A tyrosine on a loop of the bacterial toxin CcdB, from Enterobacterales, is the landmark of this site: every CDR of the starting nanobody reaches it. All the structures and outcomes below come from a structural model, so read them as plausible predictions that no experiment has checked.

Target: MKQFAVYKNKSRNKQAYPYFIDVQADMLAHLNTRLVMPLTPKANSNSQVKALTPVITIEQADYIVLATMITTTDVKNLKAEDAVMDASHLRDPLVSAIDMMILGI

Starting nanobody: EVQLVESGGGVVQPGRSLRLSCAASGFTLSIYTMHWVRQAPGKGLEWIGNILPGFLTLYNPSLKSLVTISRDDSTNTLYLQMNSLRAEDTAIYYCARDTADPFAMDYWGKGTLVTVSS

Structure prediction before any mutation:
Amino acid sequence: MKQFAVYKNKSRNKQAYPYFIDVQADMLAHLNTRLVMPLTPKANSNSQVKALTPVITIEQADYIVLATMITTTDVKNLKAEDAVMDASHLRDPLVSAIDMMILGI
Amino acid sequence: EVQLVESGGGVVQPGRSLRLSCAASGFTLSIYTMHWVRQAPGKGLEWIGNILPGFLTLYNPSLKSLVTISRDDSTNTLYLQMNSLRAEDTAIYYCARDTADPFAMDYWGKGTLVTVSS
């Protein structure tokens, strides 16, 4: 369990959101919850505010991160066997999406 | 009590348009992500699309040019506009509310049947 780990979604809404990304700071790993954002295939999206939908490539397909759907989830929902990649290389666009939501920058 | 009631289904000729409604009660529709999902006879559930609180809409790419999702916050009602209907669009259409857990939808309507037939 670490910041920017991407997990496969096995829930009923997996057609809408095939993956989720953990965006919670590793300093907060003692909490029983994690902050997550859902991912949806880029093809699902009409043209929208790009700063709020950073792009992640998973297994040669593009997904957008739905930053405005940030929520908390129980750590039990983020199982190690469902982790598919480390997206820490996308820290800057993910942090920029959070800055846009909170600060309008 | 949270309730979702779909309406507007029925028998319609191929090539026509139809607008489905989903009346929400027990919660404020505009602060949740809402979905449309359908199930054709003998098939699994097919996600049509959703609408987020900020009016962002996402669509199943295979349906994207044929459907539009909208909502009216003053009447707490979700809509699905379907155009150029085909026989394969025959299905039970459901609206569903996203849960506090983004991995699952927690409330579903009973569905409304759309039959596309000559």

Numbering runs sequentially along each chain, without an antibody scheme. The tyrosine, target Tyr17, rests against binder His35 and hydrogen-bonds with binder Asn50 and Asp98. Every change is made in the binder, and each candidate is built on and compared with the baseline, the best design so far.

## Candidate 1: Leu58 to Ser

Leu58, in CDR2, lies against target Thr40, Asn44, Ser45 and Leu66. Changing it to Ser is predicted to be neutral, so Leu stays. The small serine only grazes that patch, but binder Thr57 gains a backbone hydrogen bond with target Asn46 and binder Leu56 meets target Ser47, which may compensate.

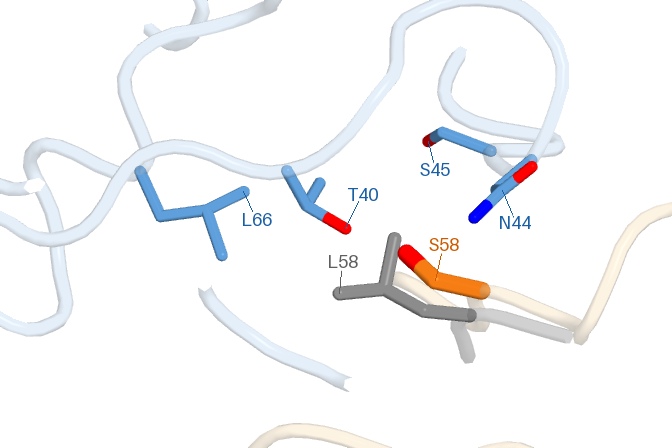
Leu58 to Ser, with the old side chain in gray, the new one in orange, and target Thr40, Asn44, Ser45 and Leu66 in blue. These views use one predicted model apiece and draw its polar contacts as dashes; a bond that most other predictions lack is treated as absent in the text.

## Candidate 2: Leu52 to Ile, Thr57 to Phe

In CDR2, Leu52 sits on target Met69, while Thr57 skims target Asn44, Ser45 and Asn46. Together these changes are predicted to boost binding, and both enter the baseline. Each new residue keeps its predecessor's contacts, and binder Leu58 loses target Leu66. The contacts don't explain the gain, and neither change can be credited alone.

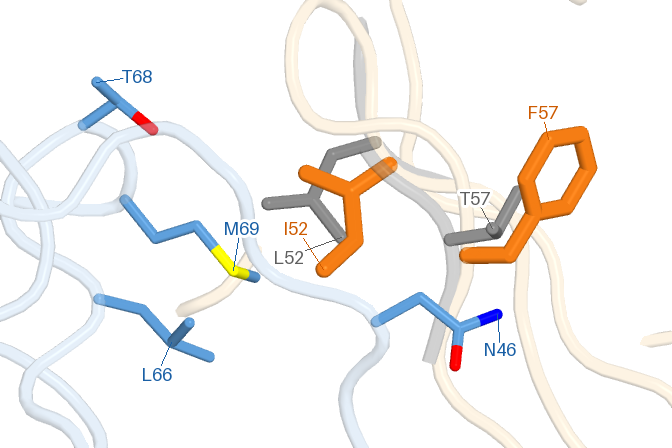
Leu52 to Ile and Thr57 to Phe, with target Asn46, Leu66, Thr68 and Met69.

## Candidate 3: Leu58 to Gly, Ala100 to Gly

Leu58 now covers target Thr40, Asn44 and Ser45, and Ala100 in CDR3 brushes target Thr71. The pair is predicted to be deleterious. Gly100 still brushes Thr71, but Gly58 hardly reaches its patch, and binder Phe55 leaves target Leu52 and Thr68. Lost packing and more flexible loops could both contribute.

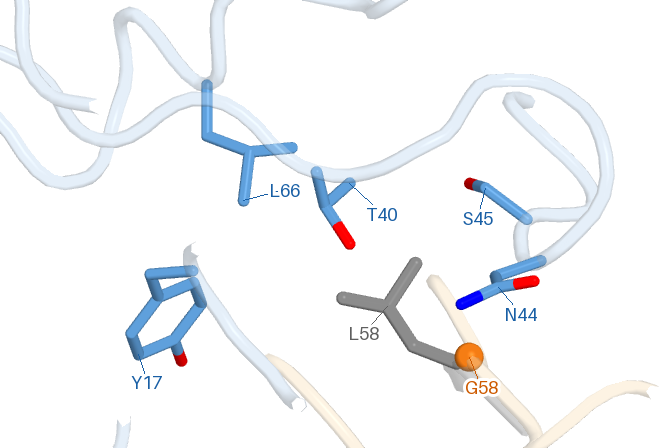
Leu58 to Gly, with target Thr40, Asn44, Ser45 and Leu66.

## Candidate 4: Ile52 to Trp, Phe103 to Ser

Ile52 contacts target Met69, and Phe103 in CDR3 nestles against target Ser11, Phe20 and Asn77. This combination is predicted to diminish binding. Trp52 reaches target Leu66 as well as Met69, while Ser103 offers only a backbone hydrogen bond to target Ser11. Either the added bulk or the missing phenyl ring might be the cost.

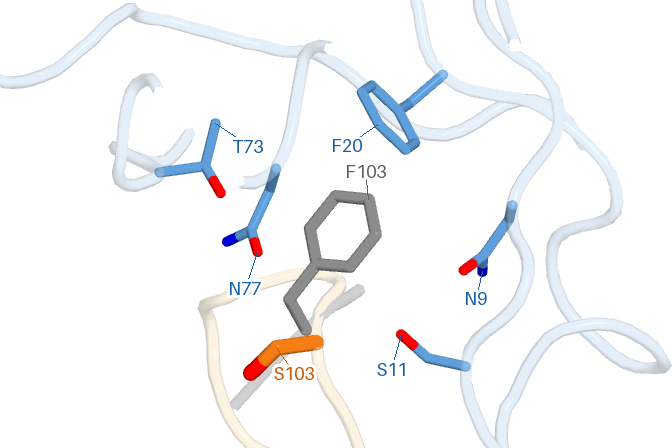
Phe103 to Ser, beside target Ser11, Phe20 and Asn77.

## Candidate 5: Leu58 to Gln

The leucine over target Thr40, Asn44 and Ser45 becomes a longer, polar amide. This is predicted to be strongly deleterious. No reliable bound arrangement emerges, so there are no new contacts to read. Since Ser was tolerated earlier, polarity alone is an unlikely cause; the amide may simply fit poorly.

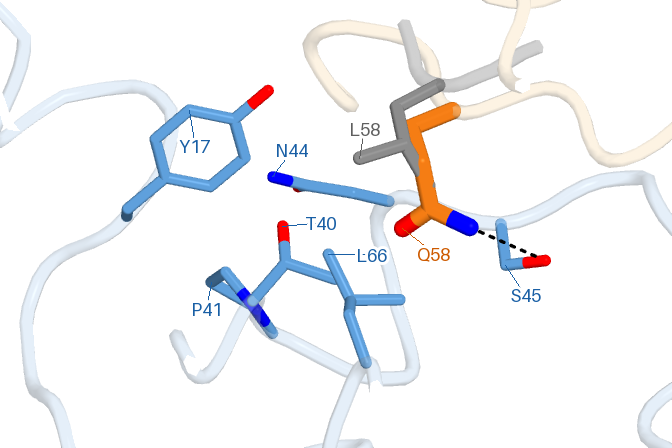
Leu58 to Gln, with target Thr40, Pro41, Asn44 and Ser45.

## Candidate 6: Ile52 to Phe, Asp98 to Val

Ile52 leans on target Met69, and Asp98 in CDR3 hydrogen-bonds with target Tyr17. Replacing both is predicted to diminish binding sharply, and the nanobody's placement becomes uncertain. Valine's side chain cannot hydrogen-bond with the tyrosine, which is a plausible cause, although the larger ring at 52 may share the blame.

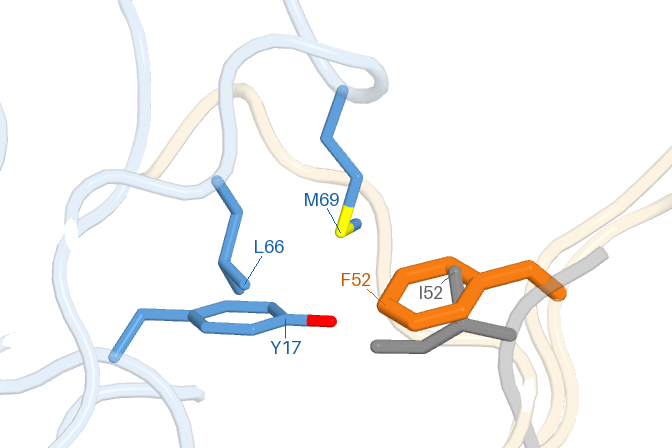
Ile52 to Phe, near target Tyr17, Leu66 and Met69.

## Candidate 7: Phe103 to Thr

The ring touching target Ser11, Phe20 and Asn77 gives way to a small polar side chain. The predicted effect is neutral, and the baseline stands. Thr103 loses that packing but has a backbone hydrogen bond to target Ser11, suggesting that the ring is dispensable.

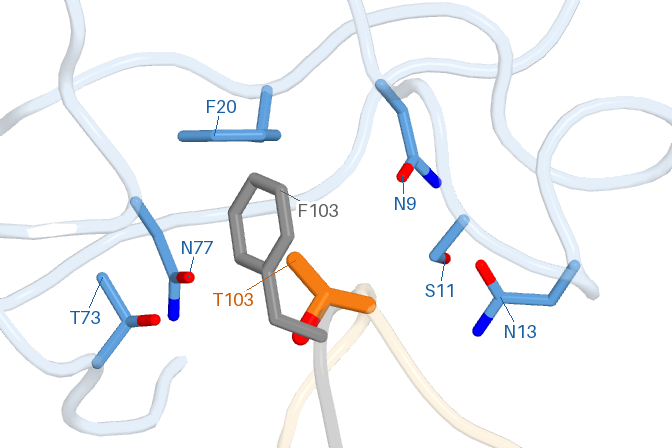
Phe103 to Thr, with target Ser11, Asn13, Phe20 and Asn77.

## Candidate 8: Leu58 to Gly

Here the only change removes the side chain resting on target Thr40, Asn44 and Ser45. It is predicted to diminish binding greatly. Gly58 has no lasting contact with the target, though binder Ile52 picks up target Leu66. Glycine may both empty the patch and loosen the backbone in a way serine does not. The contacts leave unexplained why candidate 3 suffers less.

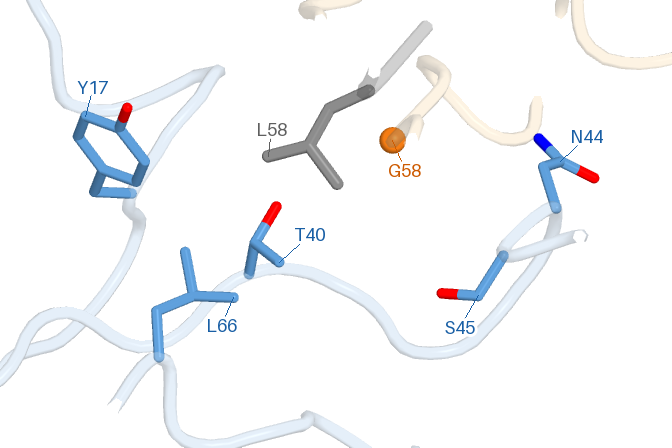
Leu58 to Gly, with target Tyr17, Thr40, Asn44 and Ser45.

## Candidate 9: Thr33 to Ala, Leu58 to Asn

Thr33 in CDR1 touches target Met69, and Leu58 spans target Thr40, Asn44 and Ser45. The two changes are predicted to be deleterious. Ala33 keeps its contact, but Asn58 holds only Asn44, and binder Phe55 slips off target Leu52 and Thr68. New hydrogen bonds, from binder His35 to target Tyr17 and from the binder's Pro53 backbone to target Thr68, apparently fail to repay the lost packing.

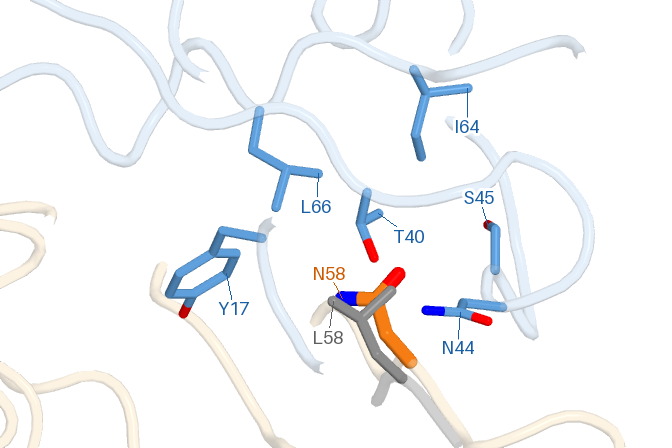
Leu58 to Asn, with target Thr40, Asn44, Ser45 and Leu66.

## Candidate 10: Leu58 to Ser, Pro102 to Asn

Leu58 occupies the patch around target Asn44, while the backbone of Pro102 in CDR3 hydrogen-bonds with target Ser11. This pair is predicted to be highly deleterious, leaving no trustworthy model of the complex. Ser58 was neutral in the starting design, so the trouble could be Asn102, the combination, or the altered CDR2 around the serine.

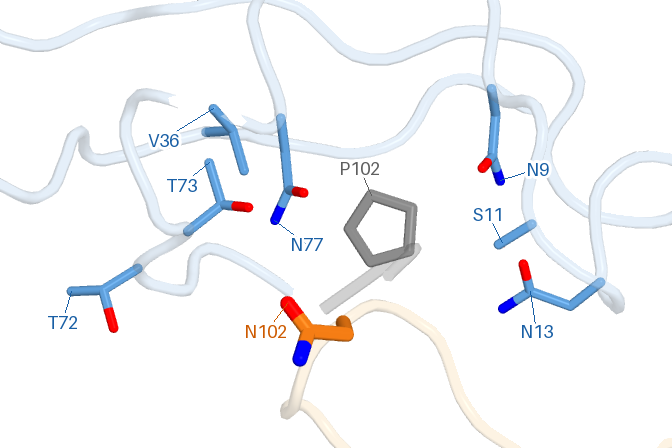
Pro102 to Asn, near target Ser11, Asn13, Val36 and Thr73.

## Candidate 11: Pro102 to Gln

Pro102, with its backbone bond to target Ser11, now changes alone. Glutamine is predicted to be neutral and is not kept. Its backbone bonds with target Asn13 instead, and binder Asp98 also gains a bond to Asn13. Binder Phe55 loses target Leu52 and Thr68, so gains and losses may cancel.

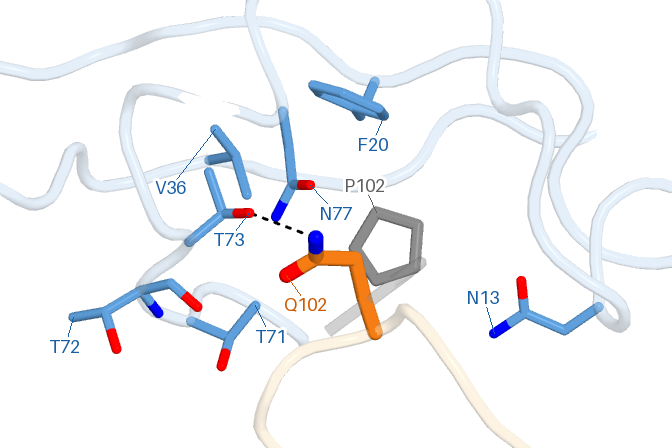
Pro102 to Gln, with target Asn13, Phe20, Val36 and Thr71.

## Candidate 12: Phe55 to His, Asp101 to Asn

Phe55 in CDR2 lies on target Val49, Leu52 and Thr68, whereas Asp101 in CDR3 only skirts target Thr71 and Thr73. Binding is predicted to stay about the same, so the baseline holds. His55 makes no persistent contact and Asn101 remains peripheral. The hydrophobic patch under Phe55 therefore seems optional.

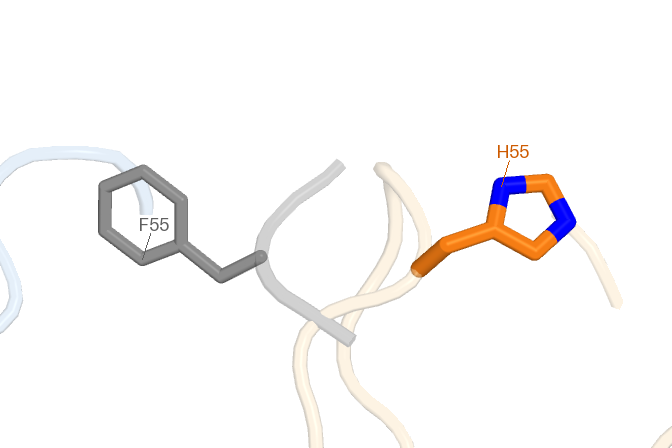
Phe55 to His, with the old binder laid onto the new pose and no target residue close enough to draw.

## Candidate 13: His35 to Phe

His35 in CDR1 sits against target Tyr17. Swapping its ring for phenylalanine's is predicted to diminish binding. Phe35 fails to hold the tyrosine, binder Phe55 loses target Leu52 and Thr68, and binder Pro61 loses target Ala43. A smaller, polar ring probably suits the hydrogen-bonded surroundings of Tyr17 better.

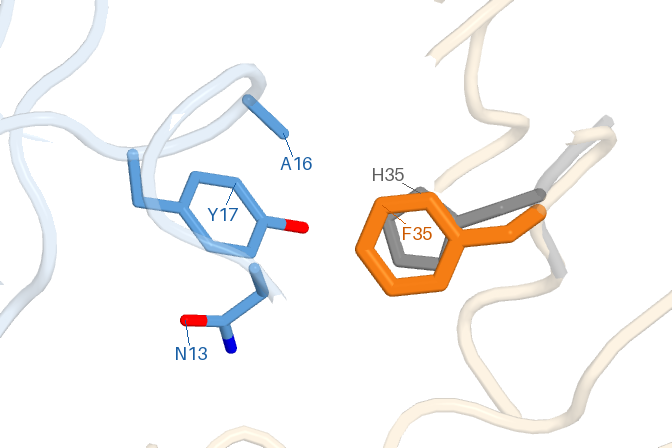
His35 to Phe, beside target Asn13, Ala16 and Tyr17.

## Candidate 14: Phe103 to Leu

An aliphatic side chain replaces the ring against target Ser11, Phe20 and Asn77. The change is predicted to be neutral, and Phe stays. Leu103 contacts target Asn9, Phe20, Thr73 and Asn77, with a backbone bond to Ser11. As with Thr, the position appears to tolerate quite different shapes.

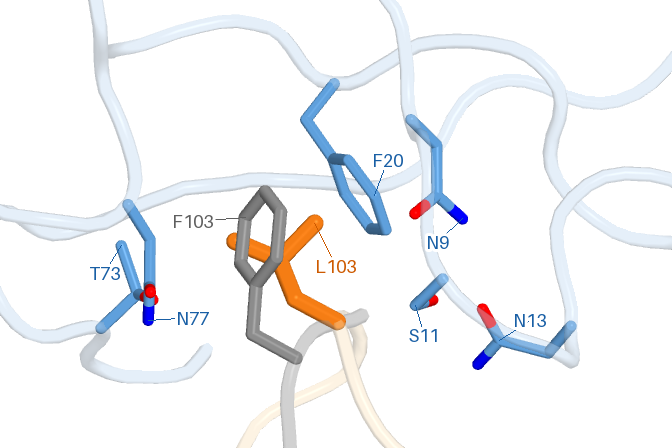
Phe103 to Leu, among target Asn9, Ser11, Phe20, Thr73 and Asn77.

## Candidate 15: Asn50 to Ile, Ile52 to Tyr

Asn50 in CDR2 hydrogen-bonds with target Tyr17, and Ile52 meets target Met69. These changes are predicted to diminish binding severely, and the complex cannot be placed with confidence. Like candidate 6, this removes a polar partner of Tyr17 while putting an aromatic ring at 52, so the two possible causes remain entangled.

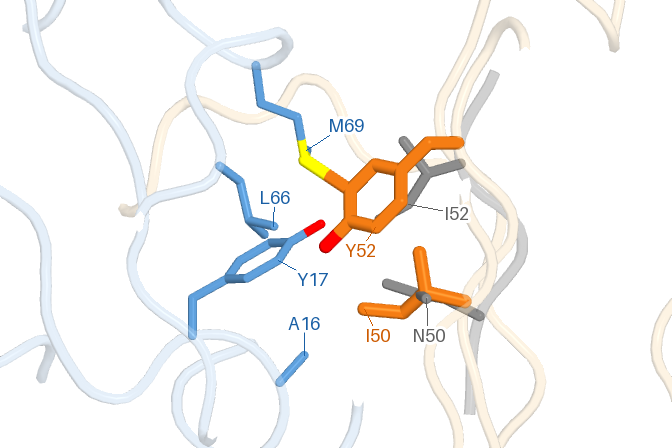
Asn50 to Ile and Ile52 to Tyr, with target Ala16, Tyr17, Leu66 and Met69.

## Candidate 16: Leu58 to Gly, Ala104 to Asp

Leu58 rests on target Thr40, Asn44 and Ser45, while Ala104 in CDR3 has no consistent partner. The pair is predicted to be deleterious. Gly58 merely grazes Asn44, and Asp104 forms a salt bridge with target Arg12. The penalty is milder than for Gly58 alone, so the charge pair may recover part of the loss.

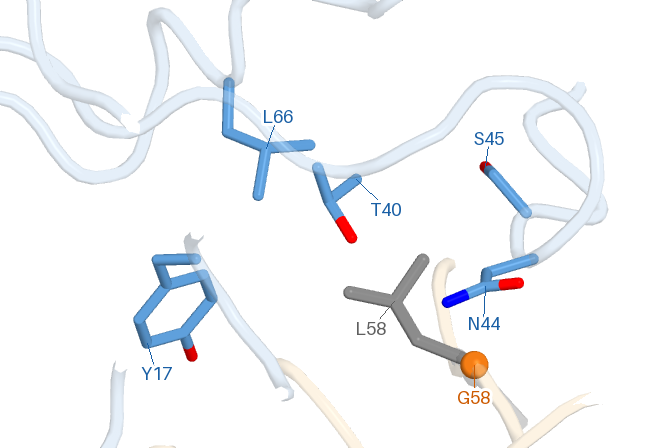
Leu58 to Gly, near target Thr40, Asn44, Ser45 and Leu66.

## Candidate 17: Pro102 to Phe

Pro102, which contributes a backbone bond to target Ser11, becomes a large aromatic residue. This is predicted to boost binding greatly, and Phe102 joins the baseline. The ring settles among target Tyr17, Phe20, Val36, Met37, Pro38 and Thr71. Its backbone and binder Asp98 both bond with target Asn13, while binder Phe55 and Phe103 give up some packing.

Gln102 makes the same Asn13 bonds without a predicted benefit. The gain therefore probably comes from filling a largely hydrophobic pocket that proline leaves open.

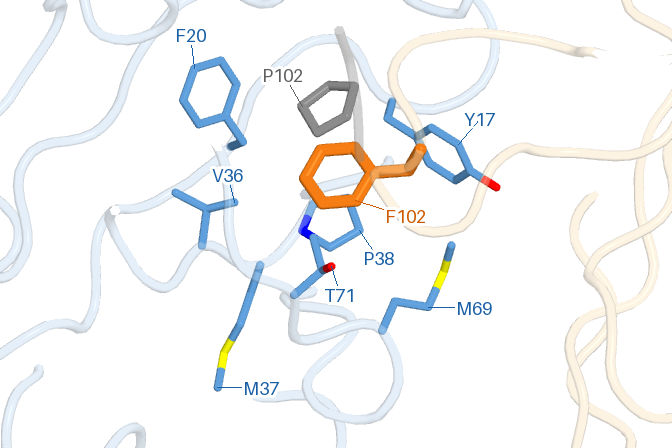
Pro102 to Phe, among target Tyr17, Phe20, Val36, Met37, Pro38 and Thr71.

## Candidate 18: Phe57 to Gln, Phe102 to His

Phe57 now lies against target Asn46 and shares a backbone hydrogen bond with it, while Phe102 fills the pocket beside target Tyr17. Changing both is predicted to be beneficial, and both are kept.

His102 retains target Tyr17, Phe20 and Pro38 and the bond to Asn13. It also touches target Met69 and hydrogen-bonds to that residue's backbone. Gln57 lets go of Asn46, and binder Phe55 gains target Val49, Leu52 and Thr53. A ring that fills the pocket and also satisfies a backbone polar group is an appealing explanation, but neither change is tested alone.

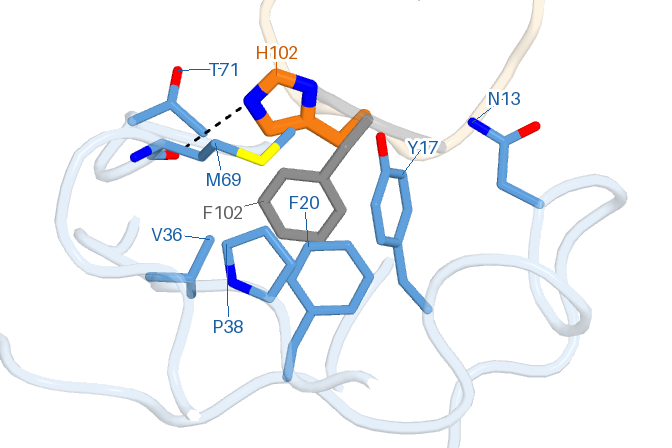
Phe102 to His, with target Asn13, Tyr17, Phe20, Pro38 and Met69.

## The resulting design

Candidate 18 is the best overall and is predicted to boost binding greatly relative to the start. Its net changes are Leu52 to Ile, Thr57 to Gln and Pro102 to His.

Final nanobody: EVQLVESGGGVVQPGRSLRLSCAASGFTLSIYTMHWVRQAPGKGLEWIGNIIPGFLQLYNPSLKSLVTISRDDSTNTLYLQMNSLRAEDTAIYYCARDTADHFAMDYWGKGTLVTVSS

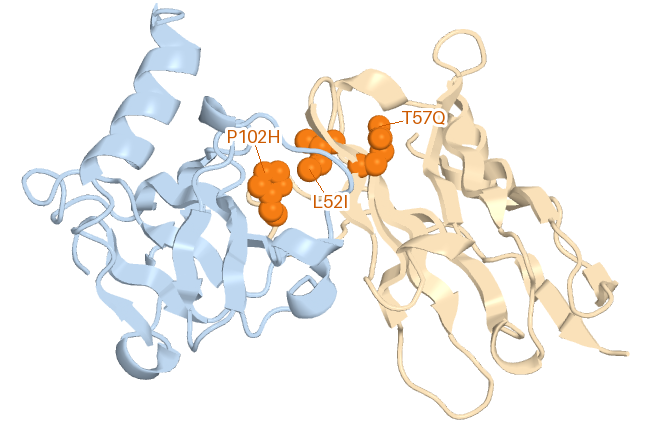
The whole final complex, with the target in pale blue, the binder in pale orange and the side chains that differ from the start as orange spheres.

## What CcdB wants from a binder

The predictions favor a ring at binder position 102, in the pocket lined by target Tyr17, Phe20 and Pro38. Phe gives the clearest single gain, and His adds a hydrogen bond to the target backbone. They also favor keeping polar His35, Asn50 and Asp98 around target Tyr17. Every candidate that makes one of these hydrophobic fares worse, though only His35 is changed alone.

In CDR2, the predictions favor Leu58 over target Thr40, Asn44 and Ser45. Avoid Gly and Gln there and be wary of Asn; Ser is neutral only in the starting design. Position 52 seems best kept aliphatic against target Met69, since aromatic replacements, always paired with another change, accompany losses. Binder positions 55 and 103 look more forgiving.

Finally, binder Leu45 and Trp47 hold target Gln15, and binder Tyr59, Pro61 and Lys64 line the target stretch from Ala43 to Asn46. These residues are never varied, but they engage the target in both the starting and final models, so preserving them is the cautious choice.